Scientist: What surface does this minibinder cover on its target, an acyl carrier protein from Kitasatospora?

The target sequence is: MTDIASEQIPDVISQLVNLIAPTKKDRIGPDTKLVSELGYHSLAMVQMGLTLEDVFEFDGLPQERASALETVQEITDLVRELLDEGEGVLPTVDHLQSIVVPLGGDWPPAS

The starting binder is: SKEEMKAKFKKLRKLVKEIVKKFPDAEKNLSKEVVDSVLEAREEVFGKDNPLVKIAREVFEKHKKGEKLSKEERRLLRTLKSRDRRLIRKAKNQ

A model of the two together, with the target as the first chain:
């Protein structure tokens, strides 16, 4: 059984961000903005937070920090910080797939 | 703070443990009654005005009434149930 490697976290975050985004983009980079570029509104922000908790098995994200996220890189940094502190776990591929498929995607991305 | 959040989640798990006693098969059968009870526990611990709690209640009430949910609301409800199932599992194992 293969776990997601920590080096893959940016790719995982990018896929989740795009799958949840009201406005889809072909390319998402670390500086991509959630609201102004991807159309994130409050429901999408909540969905993103809950999805991160589910994927990485966090007990809960700090809501003030989660609501203040502006860019894709900031999400990646938050996830890495929490994992470095011993919160949550890196998912198995199967676990990630179980979350990504209902969102309309596939891991690794088909294209 | 980090300590405040840890205390809140400890309280939440304690409340969920009581829910599991009332609904022993809750993890496998996440009925509307179980989801409502867990949401009530989250409201007690985090407050009804907490943004996540408030949105969860709004979407769940639409679901209970049989109102049509948007694609985004259905997606959120699915994710909320997944989170509840994991919380129930953790509370059972304590």
């Amino acid at each position: 059984m293969t776990d997601i490697a920590s080096e893959q976290i940016p790719d995982v975050i990018s896929q989740l961000v795009n799958l949840i985004a009201p406005t889809k983009k072909d390319r998402i980079g670390p500086d991509t903005k959630l609201v102004s570029e991807l159309g994130y509104h409050s429901l999408a922000m909540v969905q993103m937070g809950l999805t991160l908790e589910d994927v990485f098995e966090f007990d809960g994200l700090p809501q003030e920090r989660a609501s203040a996220l502006e860019t894709v890189q900031e999400i990646t940094d938050l996830v890495r910080e929490l994992l470095d502190e011993g919160e949550g776990v890196l998912p198995t591929v199967d676990h990630l797939q179980s979350i990504v498929v209902p969102l309309g995607g596939d891991w690794p991305p088909a294209s | 703070s980090k300590e405040e959040m840890k205390a809140k989640f400890k309280k939440l798990r304690k409340l969920v443990k009581e829910i599991v006693k009332k609904f022993p098969d809750a993890e496998k059968n996440l009925s509307k009654e179980v989801v409502d009870s867990v949401l009530e526990a989250r409201e007690e611990v985090f407050g009804k005005d907490n943004p996540l709690v408030k949105i969860a209640r709004e979407v769940f009430e639409k679901h209970k009434k049989g109102e049509k949910l948007s694609k985004e609301e259905r997606r959120l409800l699915r994710t909320l149930k997944s989170r509840d199932r994991r919380l129930i599992r953790k509370a059972k194992n304590q």

Colleague: A mostly helical patch, where the target's nonpolar Leu43, Val46 and Leu50 lie beside its acidic Glu53, Asp54 and Asp59. The binder covers it mainly with helix 4. All structures and binding effects here are predictions; nothing has been made or measured.

Scientist: What happens on that binder helix with leucine in place of Glu72, methionine in place of Arg78, isoleucine in place of Thr79 and glutamine in place of Arg86?

Colleague: Predicted affinity falls sharply. Glu72 and Thr79 originally hydrogen-bond to target His41 and Gln47, Arg78 touches target Pro102, and Arg86 pairs with target Asp54. Losing polar partners may matter, but this design cannot be placed reliably.

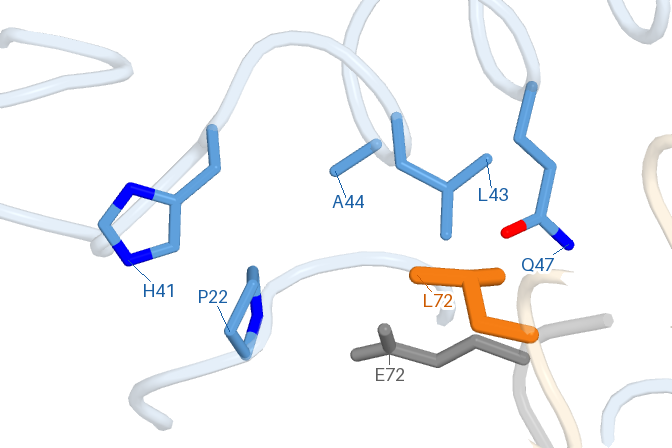
Leucine (orange) in place of Glu72 (gray), near target His41 and Leu43 (blue). Dashes in these pictures mark polar contacts in a single prediction; the text follows the consensus of the predictions, so the two can differ.

Scientist: And methionine in place of Leu80, with leucine in place of Arg83?

Colleague: A predicted gain, making this the best design so far. Leu83 gives up arginine's salt bridge to target Glu53 but rests against target Leu50, Glu53 and Asp54. Met80 only grazes target Leu50, which Leu80 packed against. Neither substitution can take sole credit.

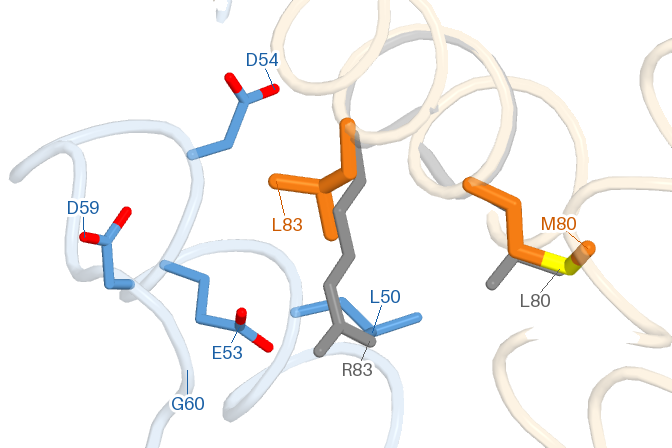
Leucine in place of Arg83 and methionine in place of Leu80, near target Leu50 and Glu53.

Scientist: What about aspartate in place of Glu72?

Colleague: It scores about level and is not kept. The shorter acid still touches target Leu43 but loses the hydrogen bond to target His41, suggesting that bond is dispensable.

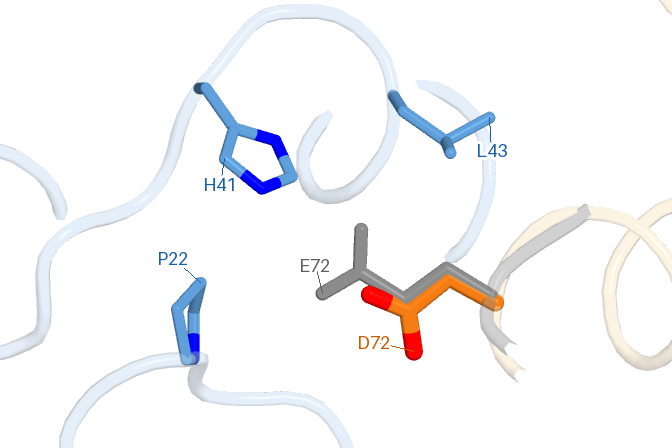
Aspartate in place of Glu72, near target His41 and Leu43.

Scientist: Suppose we put aspartate in place of Asn50, proline in place of Ile55, methionine in place of Arg75 and glutamate in place of Arg86?

Colleague: The predicted loss is large, with no dependable bound arrangement. Proline may distort binder helix 3, where Ile55 covers target Val46, and Glu86 may repel target Asp54, arginine's former partner.

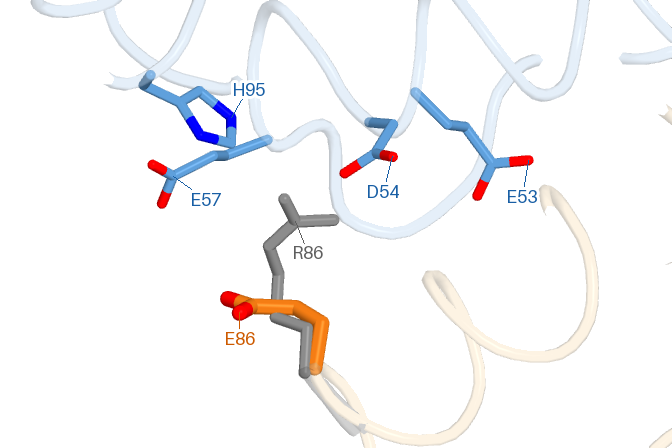
Glutamate in place of Arg86, overlaid on the earlier pose, near target Asp54 and Glu57.

Scientist: And valine in place of Glu72?

Colleague: The modelled interaction gets much weaker. Like aspartate, valine keeps target Leu43 and loses target His41, so that missing bond hardly explains it. Binder Arg75 and Leu76 also stop packing against target Gln47; perhaps branched valine unsettles their helix.

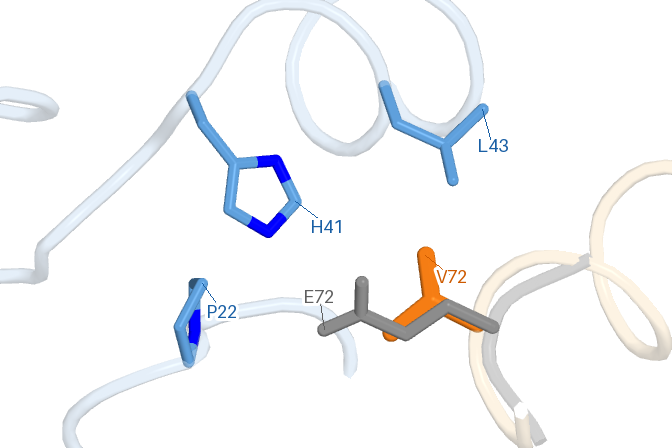
Valine in place of Glu72, near target His41 and Leu43.

Scientist: On helix 3, what does arginine in place of Leu52 do?

Colleague: Predicted affinity rises, and the substitution is carried forward. Arginine keeps contact with target Val46 and trades target Leu50 and Gln63 for a salt bridge to target Glu53. Pairing that acid, once binder Arg83's partner, plausibly helps in this design.

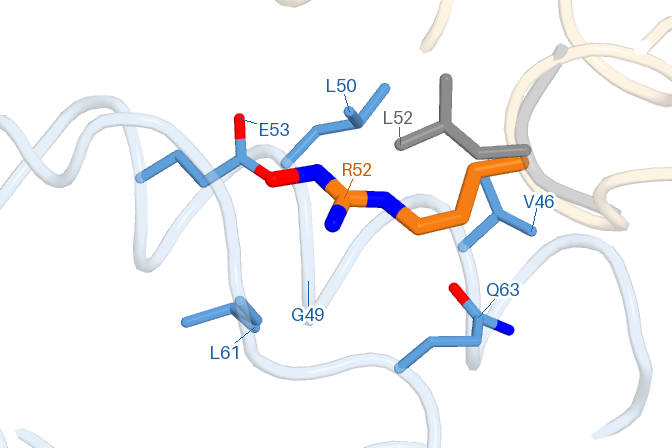
Arginine in place of Leu52, near target Val46 and Glu53.

Scientist: How about tyrosine in place of Phe9, alanine in place of both Glu72 and Leu76, and arginine in place of Thr79?

Colleague: It scores far below the best design so far, and its placement is uncertain. Leu76 normally nestles among target Leu43, Val46, Gln47 and Leu50. Alanine probably leaves a gap there, though the other substitutions may contribute.

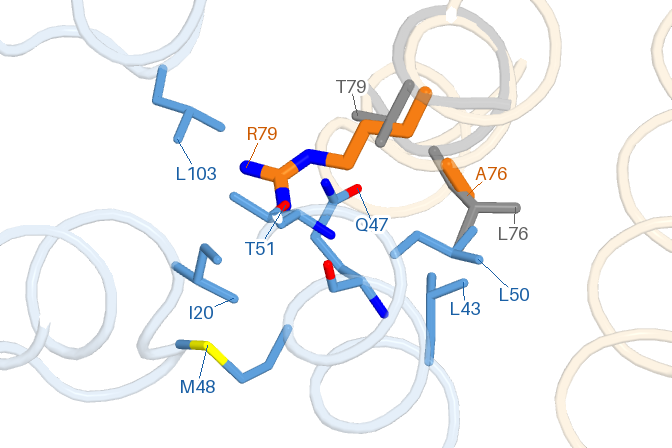
Arginine in place of Thr79 and alanine in place of Leu76, overlaid on the earlier pose, near target Gln47 and Leu50.

Scientist: And tyrosine in place of Asn50, with methionine in place of Leu83?

Colleague: A large predicted loss. In the binder's loop, Asn50's hydrogen bond to target Gln63 gives way to a glancing contact. Met83 loses touch with target Glu53, and binder Lys90's salt bridge to target Asp59 disappears. Either substitution could be responsible.

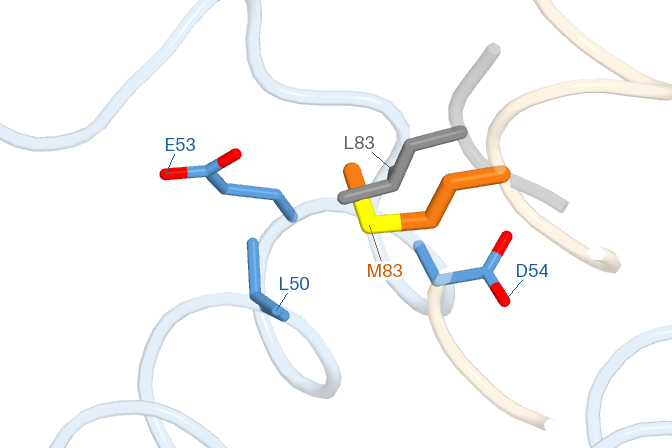
Methionine in place of Leu83, near target Leu50, Glu53 and Asp54.

Scientist: What about lysine in place of Arg75?

Colleague: Predicted affinity holds steady, so arginine stays. The hydrogen bond to the target backbone moves from Ile20 to Leu103, apparently an even exchange despite lost packing against target Gln47.

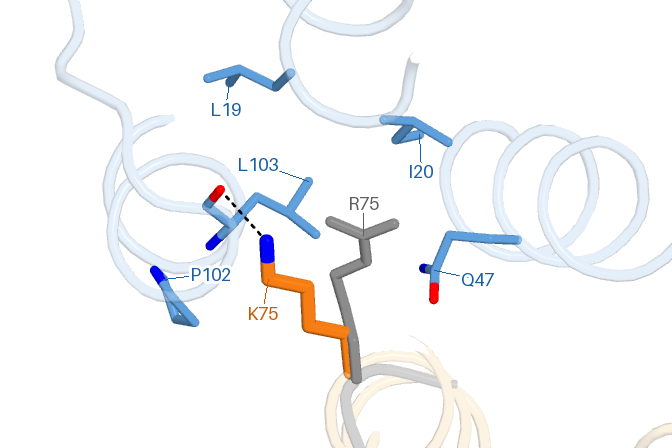
Lysine in place of Arg75, near target Ile20 and Leu103.

Scientist: And leucine in place of both Arg75 and Met80?

Colleague: The design scores about the same and is set aside. Leu75 retains only target Leu103, while neither residue at binder position 80 makes lasting contact. A charge at binder position 75 seems optional.

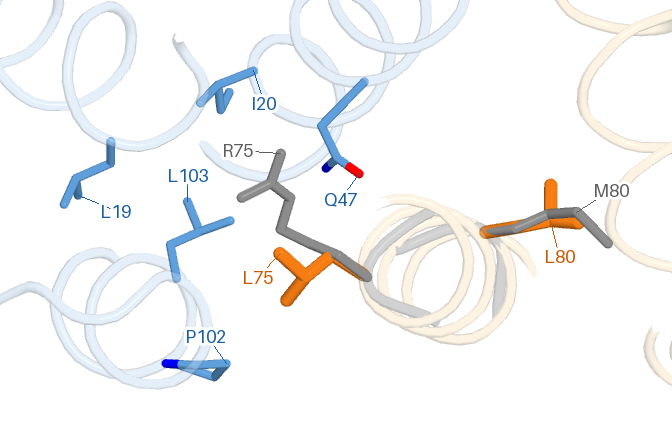
Leucine in place of Arg75 and Met80, with target Ile20 and Leu103.

Scientist: What does phenylalanine in place of Leu83 do?

Colleague: Predicted affinity falls steeply. The ring touches target Leu50 but loses target Glu53 and Asp54, and binder Leu76 comes away from that same leucine. The site probably cannot accommodate such a bulky, rigid group.

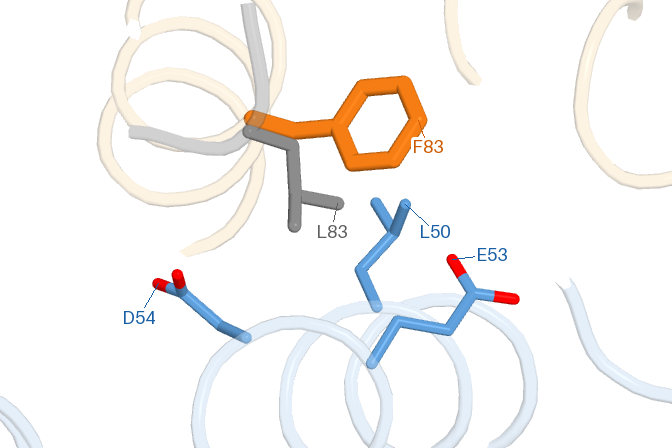
Phenylalanine in place of Leu83, near target Leu50, Glu53 and Asp54.

Scientist: Suppose we put arginine in place of Phe9, tyrosine in place of Asn50, and leucine in place of both Arg52 and Asp84?

Colleague: The modelled interaction gets stronger, and all four are kept. Where Phe9 on helix 1 simply lay against target Asp59 and Gly60, arginine hydrogen-bonds to their backbone and pairs with target Glu87. Tyr50 bonds to the backbone of target Leu61. Restored Leu52 covers target Val46, Gly49, Leu50 and Leu61, while binder Arg42 takes over target Glu53, perhaps making Arg52 unnecessary. Leu84 has no persistent target contact. The individual contributions cannot be separated.

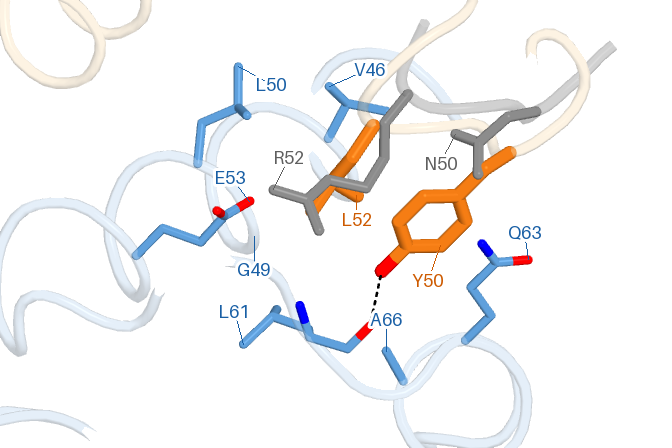
Leucine in place of Arg52 and tyrosine in place of Asn50, near target Val46, Leu61 and Gln63.

Scientist: How about alanine in place of Arg42, with threonine in place of Ile55?

Colleague: That scores far below the best design so far. Alanine removes helix 2's salt bridge to target Glu53, and the smaller, polar threonine keeps target Val46 but loses target Ser42. Binder helix 1 also sheds some packing. Any of these losses could matter.

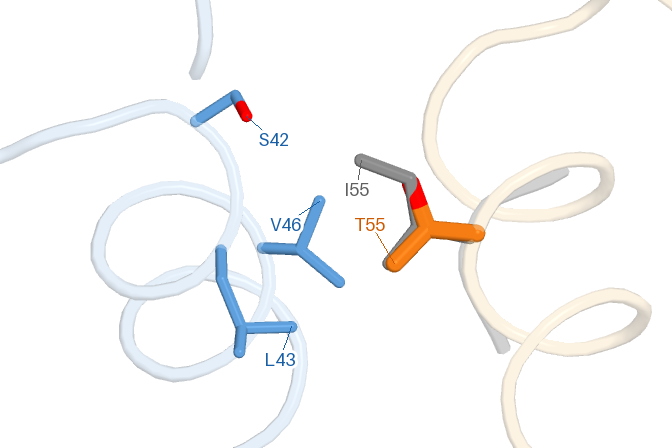
Threonine in place of Ile55, near target Ser42 and Val46.

Scientist: And lysine in place of Leu52, with tyrosine in place of Arg75?

Colleague: The modelled interaction becomes far weaker. Lysine pairs with target Glu53 but abandons target Leu50 and Leu61; tyrosine leaves target Ile20 and Gln47 for target Pro102. With binder Arg42 already available to that acid, another bridge may not repay the lost packing.

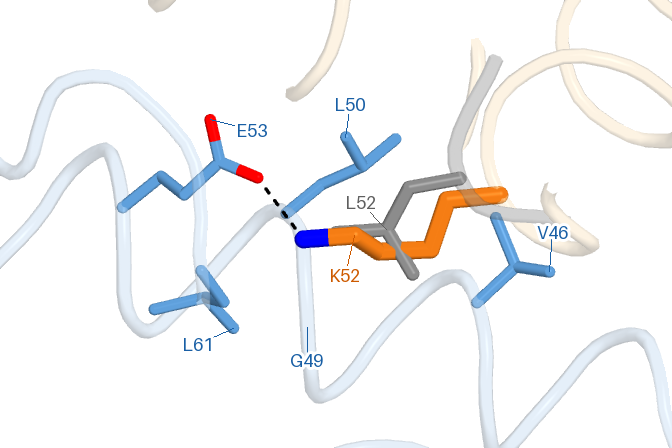
Lysine in place of Leu52, near target Leu50, Glu53 and Leu61.

Scientist: What about methionine in place of Arg9, phenylalanine in place of Tyr50, lysine in place of Arg86 and leucine in place of Lys90?

Colleague: Together they bring a heavy predicted loss. Salt bridges to target Glu87, Asp54 and Asp59 vanish from these positions, along with their hydrogen bonds to the target backbone. Nonpolar contact seems a poor replacement along this acidic stretch.

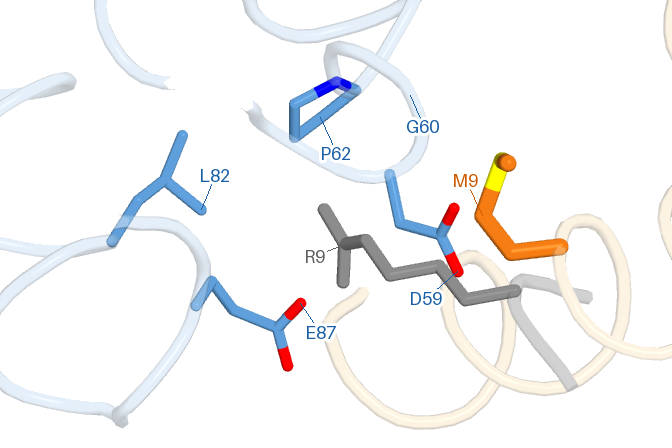
Methionine in place of Arg9, near target Asp59 and Glu87.

Scientist: And arginine in place of Lys2, with leucine in place of Ile55?

Colleague: Predicted affinity is essentially unchanged, so neither is adopted. Arg2 touches target Glu85 without lysine's salt bridge, and Leu55 covers target Ser42 and Val46 as isoleucine does.

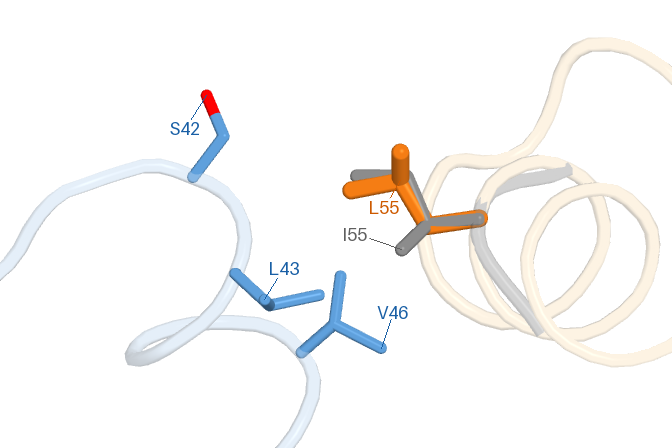
Leucine in place of Ile55, near target Ser42 and Val46.

Scientist: Which design is best overall?

Colleague: The one carrying Arg9, Tyr50, Met80, Leu83 and Leu84. It scores far above the start, with a confidently predicted interface.

Its sequence is: SKEEMKAKRKKLRKLVKEIVKKFPDAEKNLSKEVVDSVLEAREEVFGKDYPLVKIAREVFEKHKKGEKLSKEERRLLRTMKSLLRRLIRKAKNQ

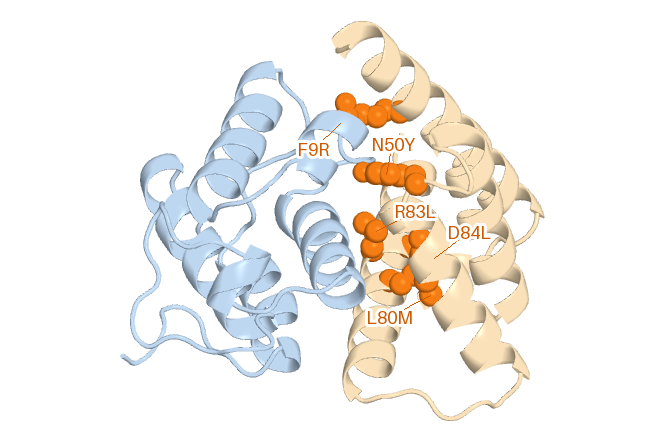
The final complex, with the target pale blue, the binder pale orange and side chains that differ from the start as orange spheres.

Scientist: So what does this target want from a binder?

Colleague: The predictions favor aliphatic side chains at binder positions 52, 55 and 76, over the target's Leu43, Val46 and Leu50, with leucine at binder position 83. Around them, they favor positive charges: binder Arg9, Arg42 and Arg86 facing target Glu87, Glu53 and Asp54, and binder Arg13 and Lys90 facing target Asp59. Binder Tyr50 and Thr79 supply hydrogen bonds, although much of this evidence comes from grouped substitutions.

On the binder, position 75 tolerates lysine or leucine, and position 72 either acid. The predictions argue against valine at 72, phenylalanine at 83, and combinations that strip away the nonpolar centre or its surrounding salt bridges.